# Binding a strand edge and its flanking helix in a fungal Rad50/SbcC-type domain

The edge of a β-strand poses a chemical problem. Its backbone offers hydrogen bonds, but water can already satisfy those, so a binder must also fit the greasy and polar side chains around it. Our target, a fungal Rad50/SbcC-type AAA domain-containing protein, presents such an edge beside a helix.

Target sequence: MASLDKMAVRGIRSFDDKSIHMIQFFSPLTVIVGYNGSGKTTIIECLKYATTGDLPPNTKGGAFVHDPNMATSHEVKAQVRLRFYNTNKVRINCVRNLQVTKKRAGGLTMKTLESLLQVDDENKPRNKVSLLHDPSSCD

Starting minibinder, 72 residues: NNYLRRQFQPIEIRLRSSDGFEFQVLRINPNIVVIAVTLPEEEDEEIDEERYRELSARGIARAREIARRLLQ

This is the structural model for those sequences.
């Protein structure tokens, strides 16, 4: 079975695009505790998005990405990075990228940017890592 | 995404206890569970550190019980 290591989140929901929020996972159980509004649901949403490629319901209008108005910016770039070990104990990074831009007439435009799967060899500074050109076709 | 579907088969369950705890349970695969525990809020009380620790401990204990039933 695959196992989780950590996740980095930027520019999602209330997490702004200026800092990276790191979540460390544990086997077999990770428990995230807090009051309502503390960002726990966002972490669950990011994990589902990273592992499936599916956005949360009703977010096609850009609601998953951090609001550019709150960022005081014309656009926000969002990223979710999930580091995990596959069934062969190989360390892999899964990267999802989104961008939201303010429209002149009001409202938002969202683009799904490049998604990547990368082998991550922690034992070598530069290694024989195969980078995928099209993550949607990985085997 | 076919590769990721081989690694992860996420199942989500939402649970709510009568004393106000909420649990968002994500079983990412049969050996890994992630649980978000939402602590109950009381409008008229200030929240101190001792209360937060007490509620957290209760929430974590229940999350462990939920996970025990889901893990193989």
């Amino acid at each position: 079975m695959a196992s989780l290591d950590k996740m980095a989140v930027r520019g999602i929901r209330s997490f702004d695009d200026k800092s990276i929020h790191m979540i460390q996972f544990f086997s077999p159980l990770t428990v995230i505790v807090g009051y309502n509004g503390s960002g726990k649901t966002t972490i669950i949403e990011c994990l589902k998005y990273a592992t499936t490629g599916d956005l949360p319901p009703n977010t096609k209008g850009g609601a998953f990405v951090h609001d550019p108005n709150m960022a005081t910016s014309h656009e926000v770039k969002a990223q979710v990075r999930l580091r995990f070990y596959n069934t062969n104990k190989v360390r892999i990074n899964c990267v999802r990228n989104l961008q939201v831009t303010k429209k002149r007439a009001g409202g938002l435009t969202m683009k799904t940017l490049e998604s990547l799967l990368q082998v991550d060899d922690e034992n070598k500074p530069r290694n024989k890592v195969s980078l995928l050109h099209d993550p949607s076709s990985c085997d | 995404n076919n590769y990721l579907r081989r690694q992860f088969q996420p199942i989500e369950i939402r649970l709510r206890s009568s004393d106000g705890f909420e649990f968002q349970v994500l079983r990412i695969n049969p050996n890994i569970v992630v649980i978000a525990v939402t602590l109950p809020e009381e409008e008229d009380e200030e929240i101190d550190e001792e209360r937060y620790r007490e509620l957290s401990a209760r929430g974590i204990a229940r999350a462990r019980e939920i996970a025990r039933r889901l893990l193989q």

The binder's third strand pairs with the target's backbone from Pro28 to Gly34. Its other strands face the target helix running through Lys40 to Thr52, and its first helix lies against target Phe84. Every structure and every effect on binding here is computed, with nothing measured. Each mutant is built on, and compared with, the best design so far, and mutations always refer to the binder.

## The loops and the paired strand

We begin with p.Ile47Val, which leaves predicted binding about the same. Like isoleucine, the shorter valine rests against target Tyr35 from its loop, so the extra carbon appears dispensable. Some contacts with target Met1 and Ala2 disappear elsewhere. We keep the starting design.

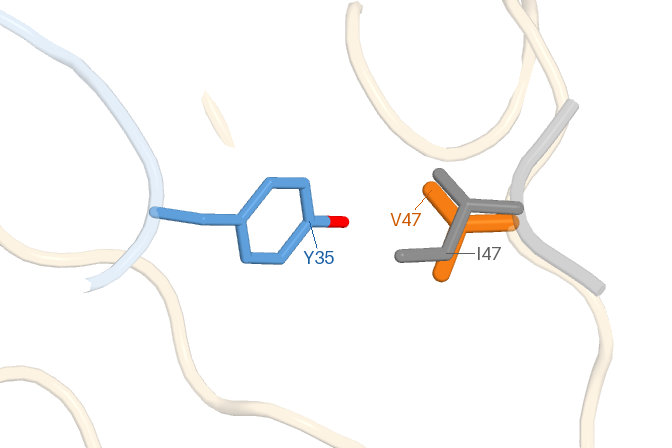
The p.Ile47Val mutation beside target Tyr35, with the old side chain in gray, the new one in orange and target residues in blue. The close-ups each come from a single predicted structure, whose polar contacts are dashed; the text follows the consensus of the predictions, so the two can differ.

With p.Pro10Lys + p.Ile47Gln, the modelled interaction gets weaker. Loop residue Pro10 sits against target Thr52, which lysine only grazes, and glutamine hardly reaches target Tyr35. Binder Gln24 also loses its hydrogen bond to target Thr41. Both mutations replace nonpolar packing with flexible polar groups, and either could be responsible, so neither stays.

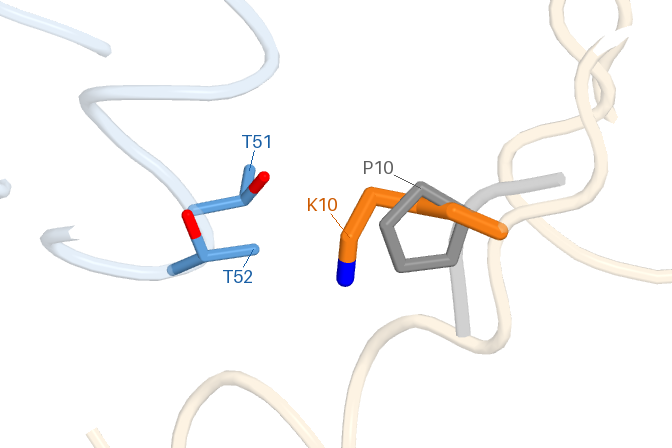
The p.Pro10Lys mutation with target Thr51 and Thr52.

The pair p.Ile35His + p.Ile47Trp is predicted to destabilize the complex severely. In the paired strand, histidine preserves the backbone hydrogen bonds but exchanges isoleucine's contact with target Leu29 for one with Val31. Tryptophan, despite its size, scarcely meets target Tyr35. Backbone pairing alone seems insufficient, although we cannot divide the blame. Both are discarded.

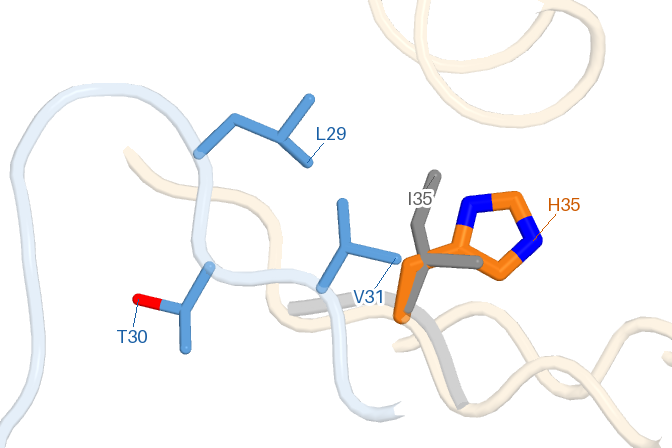
The p.Ile35His mutation with target Leu29, Thr30 and Val31.

## The first helix

Next comes p.Gln7Asn, which is expected to enhance affinity. Glutamine lies against target Phe84 and Asn86 and hydrogen-bonds to the backbone of Thr87. Asparagine gives up that bond, keeps both neighbors and adds target Ala2. The shorter amide may fit more snugly, though contacts lost elsewhere make that explanation tentative. This becomes the best design so far.

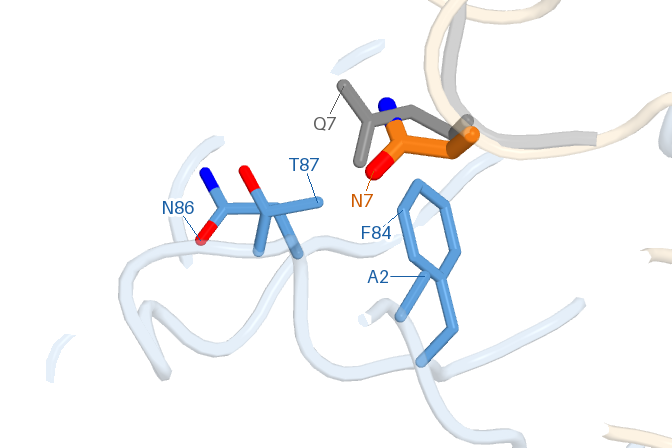
The p.Gln7Asn mutation among target Ala2, Phe84, Asn86 and Thr87.

## Along the strand edge

For p.Glu41Ile, expected affinity is essentially unchanged. This loop glutamate only brushes target Tyr35 and Asn36, whereas isoleucine settles against the tyrosine. Meanwhile, binder Leu39 and Ile47 lose their contacts with that same residue, so we may simply be trading partners. Glutamate stays.

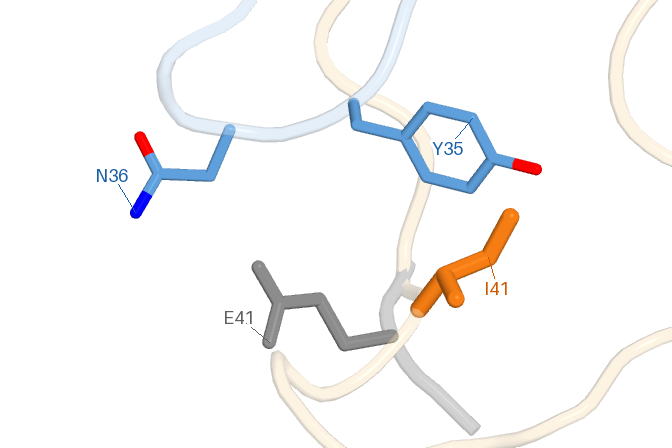
The p.Glu41Ile mutation near target Tyr35 and Asn36.

The p.Leu39Gln mutant is expected to be a much weaker binder. Just beyond the paired strand, leucine nestles against target Val33, Gly34 and Tyr35 while its backbone hydrogen-bonds to Gly34. With glutamine, no reliable bound arrangement emerges, so we cannot describe new contacts. A polar amide plausibly makes a poor substitute in this hydrophobic niche, and we retain leucine.

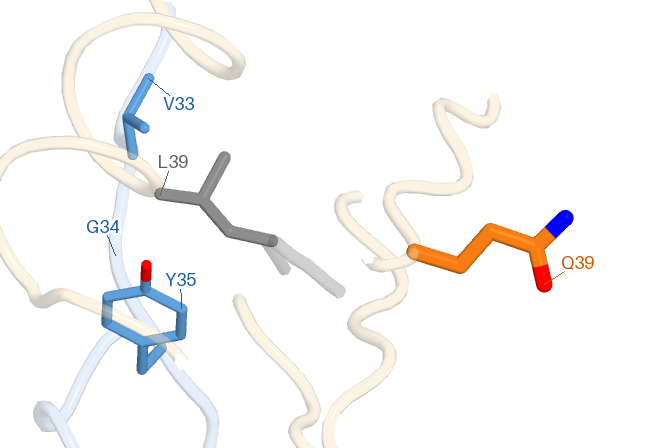
The p.Leu39Gln variant laid onto the earlier design's pose, with target Val33, Gly34 and Tyr35.

Near the binder's C-terminus, p.Leu71Arg is predicted to diminish binding. Arginine still touches target Pro28, as leucine does, but it brings a charge to a nonpolar ring that cannot compensate it. That mismatch may matter, as may the loss of binder Ile28's contact with target Thr51. The mutation is dropped.

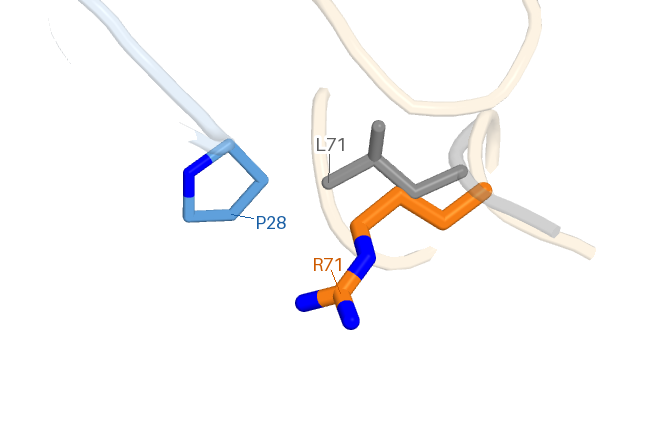
The p.Leu71Arg mutation beside target Pro28.

## Hydrophobic side chains across the interface

Swapping isomers in p.Leu26Ile + p.Ile47Leu makes no clear difference to the modelled interaction. On the second strand, Leu26 spans target Ile44, Leu47 and Lys48; isoleucine lets go of Leu47 but holds the others. The binder's new Leu47 still meets target Tyr35. These similar shapes seem tolerated together, but we adopt neither.

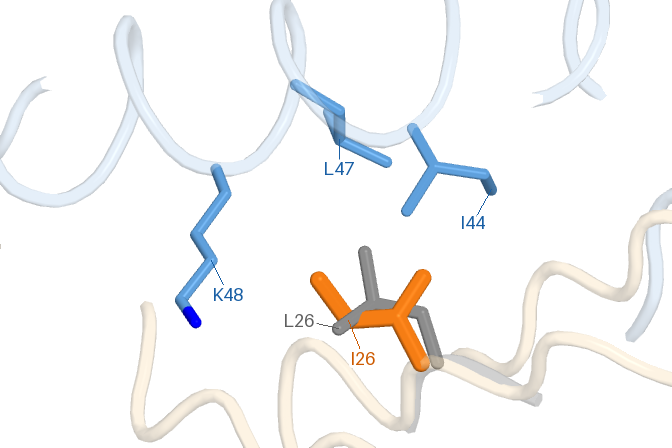
The p.Leu26Ile mutation facing target Ile44, Leu47 and Lys48.

In the second helix, p.Ile60Ala has little effect on predicted affinity. Isoleucine leans on target Val33, while alanine only skims Val31. Binder Val37 and Leu39 also cover target Val33, which may make this contact redundant. We carry on with isoleucine.

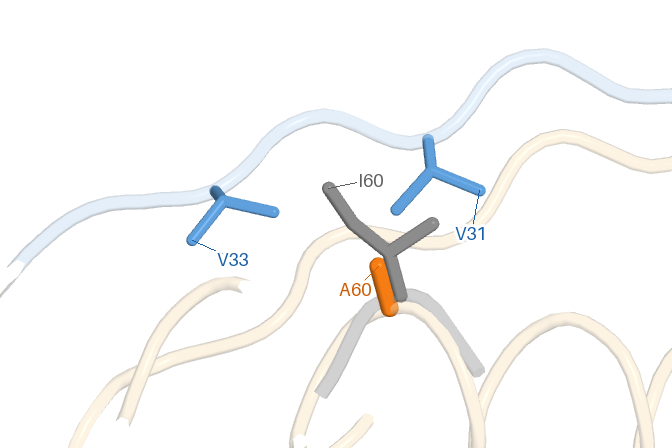
The p.Ile60Ala mutation near target Val31 and Val33.

Predicted stability also holds steady with p.Ile32Val. At the start of the paired strand, isoleucine touches target Ser3 and Leu4. Valine keeps only Leu4, while nearby binder residues regain contacts with target Met1 and Ala2, perhaps balancing the loss. The best design so far is unchanged.

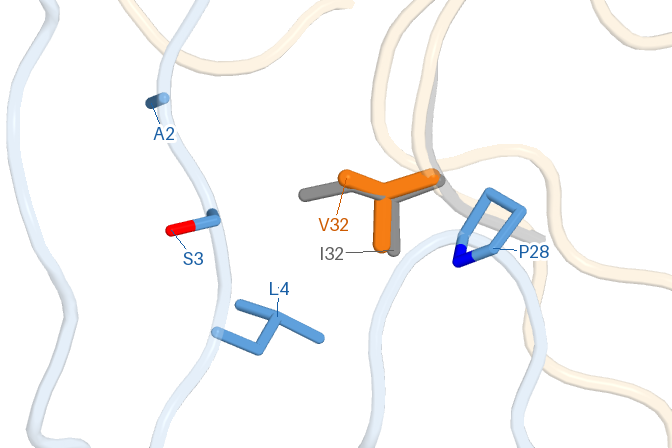
The p.Ile32Val mutation with target Ala2, Ser3, Leu4 and Pro28.

## The turn and the outer positions

Together, p.Asn31Gly + p.Arg62Gln are predicted to boost binding. Asn31, in the turn before the paired strand, contacts target Met1, which glycine hardly touches. However, binder Asn29 now meets Met1 and hydrogen-bonds to the backbone of target Ala2, and binder Ile28 gains target Leu4. Glycine's backbone freedom may help the turn settle. Position 62, in the second helix, has no persistent target contact before or after, but an indirect contribution remains possible. Both mutations go forward.

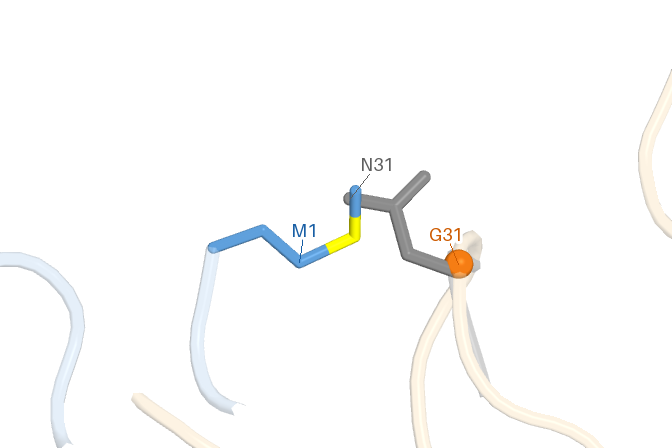
The p.Asn31Gly mutation beside target Met1.

The combination p.Glu41Asp + p.Ala67Val is expected to reduce affinity. Glu41 by now rests against target Tyr35, and the shorter aspartate loses that contact. In the second helix, valine meets target Leu29 just as alanine does, but binder Leu71 comes away from target Pro28. Added bulk may be nudging the helix outward, though the two effects cannot be separated. We keep neither.

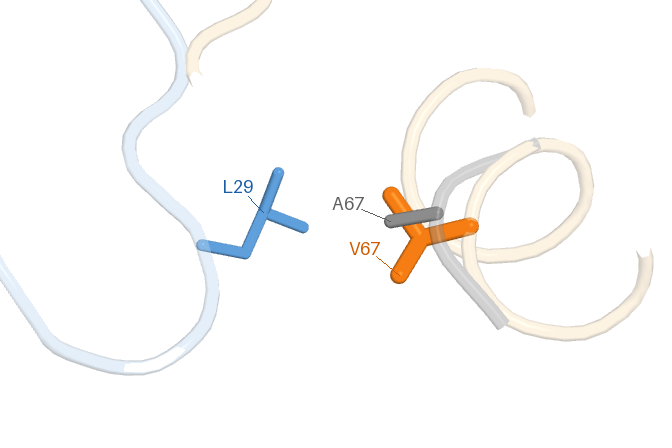
The p.Ala67Val mutation against target Leu29.

With p.Glu43Asp, modelled binding is much as before. Neither acid makes lasting contact with the target from this loop, and the charge is conserved, so the interface has little reason to respond. Glu43 remains.

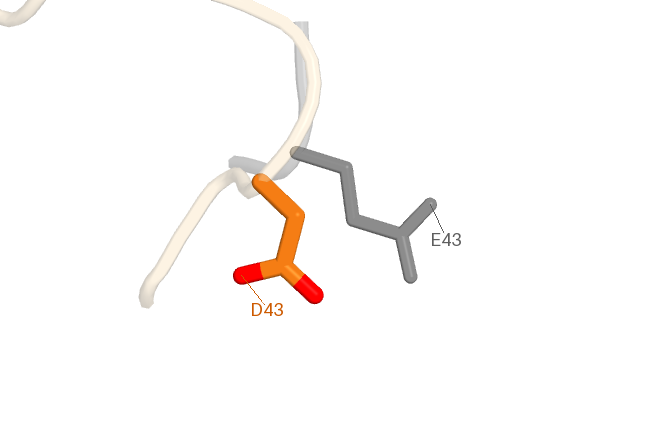
The p.Glu43Asp mutation, with no target residue close enough to be drawn.

## Facing the target's helices

On the second strand, p.Ile28Leu is predicted to stabilize the complex. Isoleucine touches target Leu4, Leu47 and Thr51, whereas leucine retains only Leu4. Binder Ile32 picks up target Ala2, but binder Asn29 loses its hydrogen bond there. The contacts do not readily explain the gain; moving the branch farther from the backbone might relieve strain. This is now the best design so far.

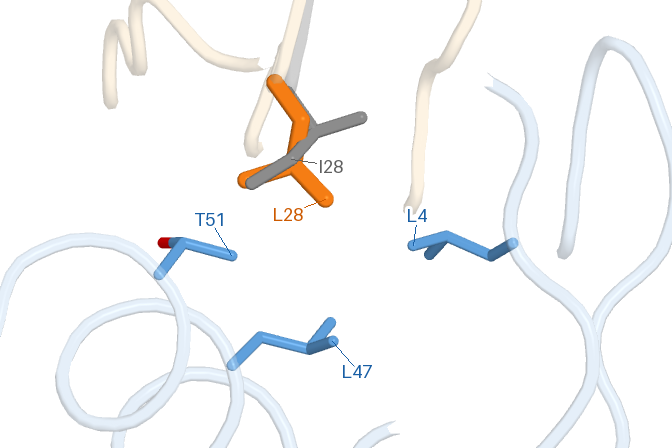
The p.Ile28Leu mutation with target Leu4, Leu47 and Thr51.

Two residues away, p.Leu26Tyr makes the modelled interaction far weaker. Tyrosine keeps leucine's contacts with target Leu47 and Lys48 and adds a hydrogen bond to Thr51. However, it leaves target Ile44, and binder Gln24 loses its bond to target Thr41. Since isoleucine is tolerated here, the large ring probably disturbs how the strand lies along the helix. Leucine stays.

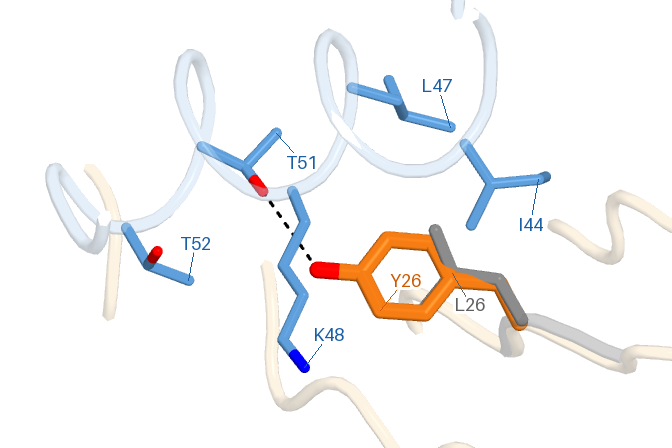
The p.Leu26Tyr mutation with target Ile44, Leu47, Lys48, Thr51 and Thr52.

## Around the target's Tyr35 and Lys40

Back in the loop, p.Glu41Tyr is predicted to be neutral for binding. Both the old and new side chains lie against target Tyr35, and an aromatic partner brings no evident advantage. As with isoleucine, extra hydrophobic surface here seems to earn little, so we keep glutamate.

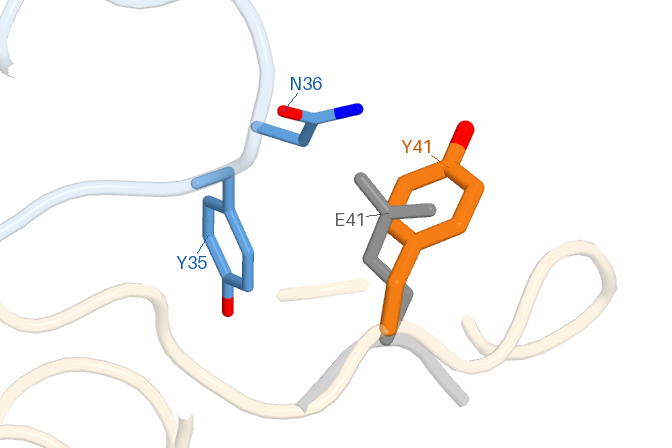
The p.Glu41Tyr mutation near target Tyr35 and Asn36.

For p.Leu28Asp + p.Ala36Ser, expected affinity falls sharply. Aspartate abandons leucine's contact with target Leu4. In the paired strand, serine keeps alanine's contact with target Ile44 but loses Lys40. The bond from binder Gln24 to target Thr41 goes too, and a new salt bridge from binder Arg5 to target Asp54 does not rescue the design. Charge in a greasy region is a likely culprit, but serine may contribute. Both are set aside.

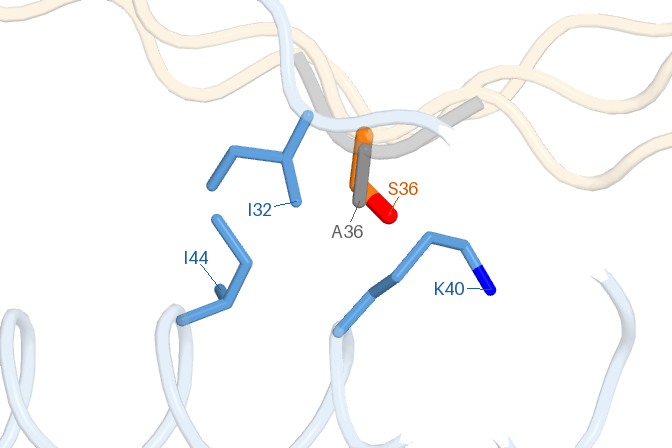
The p.Ala36Ser mutation with target Ile32, Lys40 and Ile44.

## The rim of the interface

The p.Asn1His + p.Ser56Val mutant is expected to bind about as well as its parent. At the N-terminus, asparagine touches target Ser137, while histidine makes only glancing contact with target His133. In the second helix, valine firms up serine's marginal contact with target Val33. The effects may cancel, or both may be small, and neither mutation is kept.

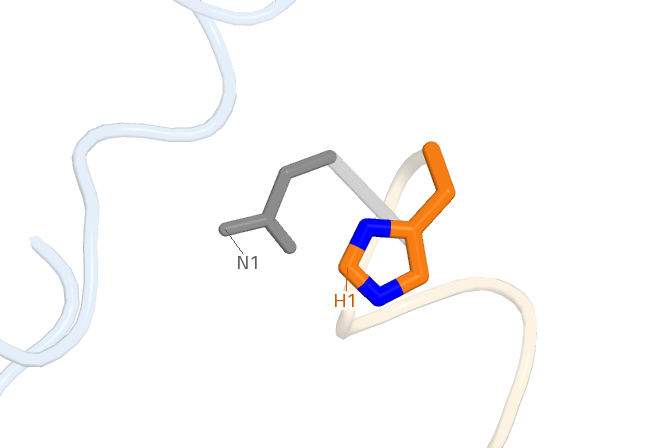
The p.Asn1His mutation, with the old binder laid onto the new pose and no target residue close enough to be drawn.

On the second strand, p.Gln24Met is predicted to diminish binding. Glutamine lies against target Ile44 and hydrogen-bonds to Thr41. Methionine touches both but cannot reproduce the amide's bond, which suggests that this position needs polar chemistry as well as length. We retain glutamine.

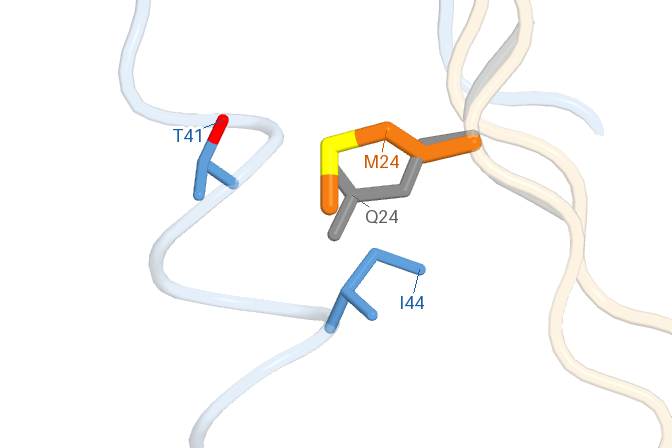
The p.Gln24Met mutation with target Thr41 and Ile44.

## What the target asks of a binder

The best design overall carries p.Gln7Asn + p.Ile28Leu + p.Asn31Gly + p.Arg62Gln. It is expected to be a much stronger binder than the starting design, and its interface is modelled with confidence.

Final sequence: NNYLRRNFQPIEIRLRSSDGFEFQVLRLNPGIVVIAVTLPEEEDEEIDEERYRELSARGIAQAREIARRLLQ

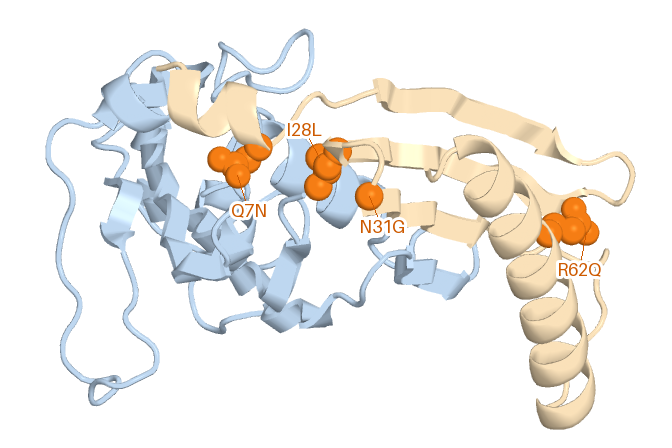
The whole final complex, with the target in pale blue, the binder in pale orange and side chains that differ from the start as orange spheres.

The predictions favor a binder strand paired with target Pro28 through Gly34 and backed by nonpolar side chains. Binder Leu39 belongs against target Val33 and Tyr35, and Leu71 against target Pro28. Ile35 and a small Ala67 are best retained beside target Leu29, although that evidence comes from paired mutations.

Across the target's helix, they favor a medium-sized aliphatic residue at binder position 26 and Gln24's hydrogen bond to target Thr41. Leucine suits position 28 beside target Leu4, asparagine suits position 7 beside target Phe84, and Gly31 is favored together with Gln62. Binder positions 32, 43 and 60 tolerate the shorter side chains tried, position 41 accepts isoleucine or tyrosine, and position 47 accepts valine or leucine.

The predictions argue against polar or charged groups at the hydrophobic anchors, a bulky ring at position 26, and giving up the Gln24 amide. Throughout, they favor matched shape and polarity over simply adding contacts.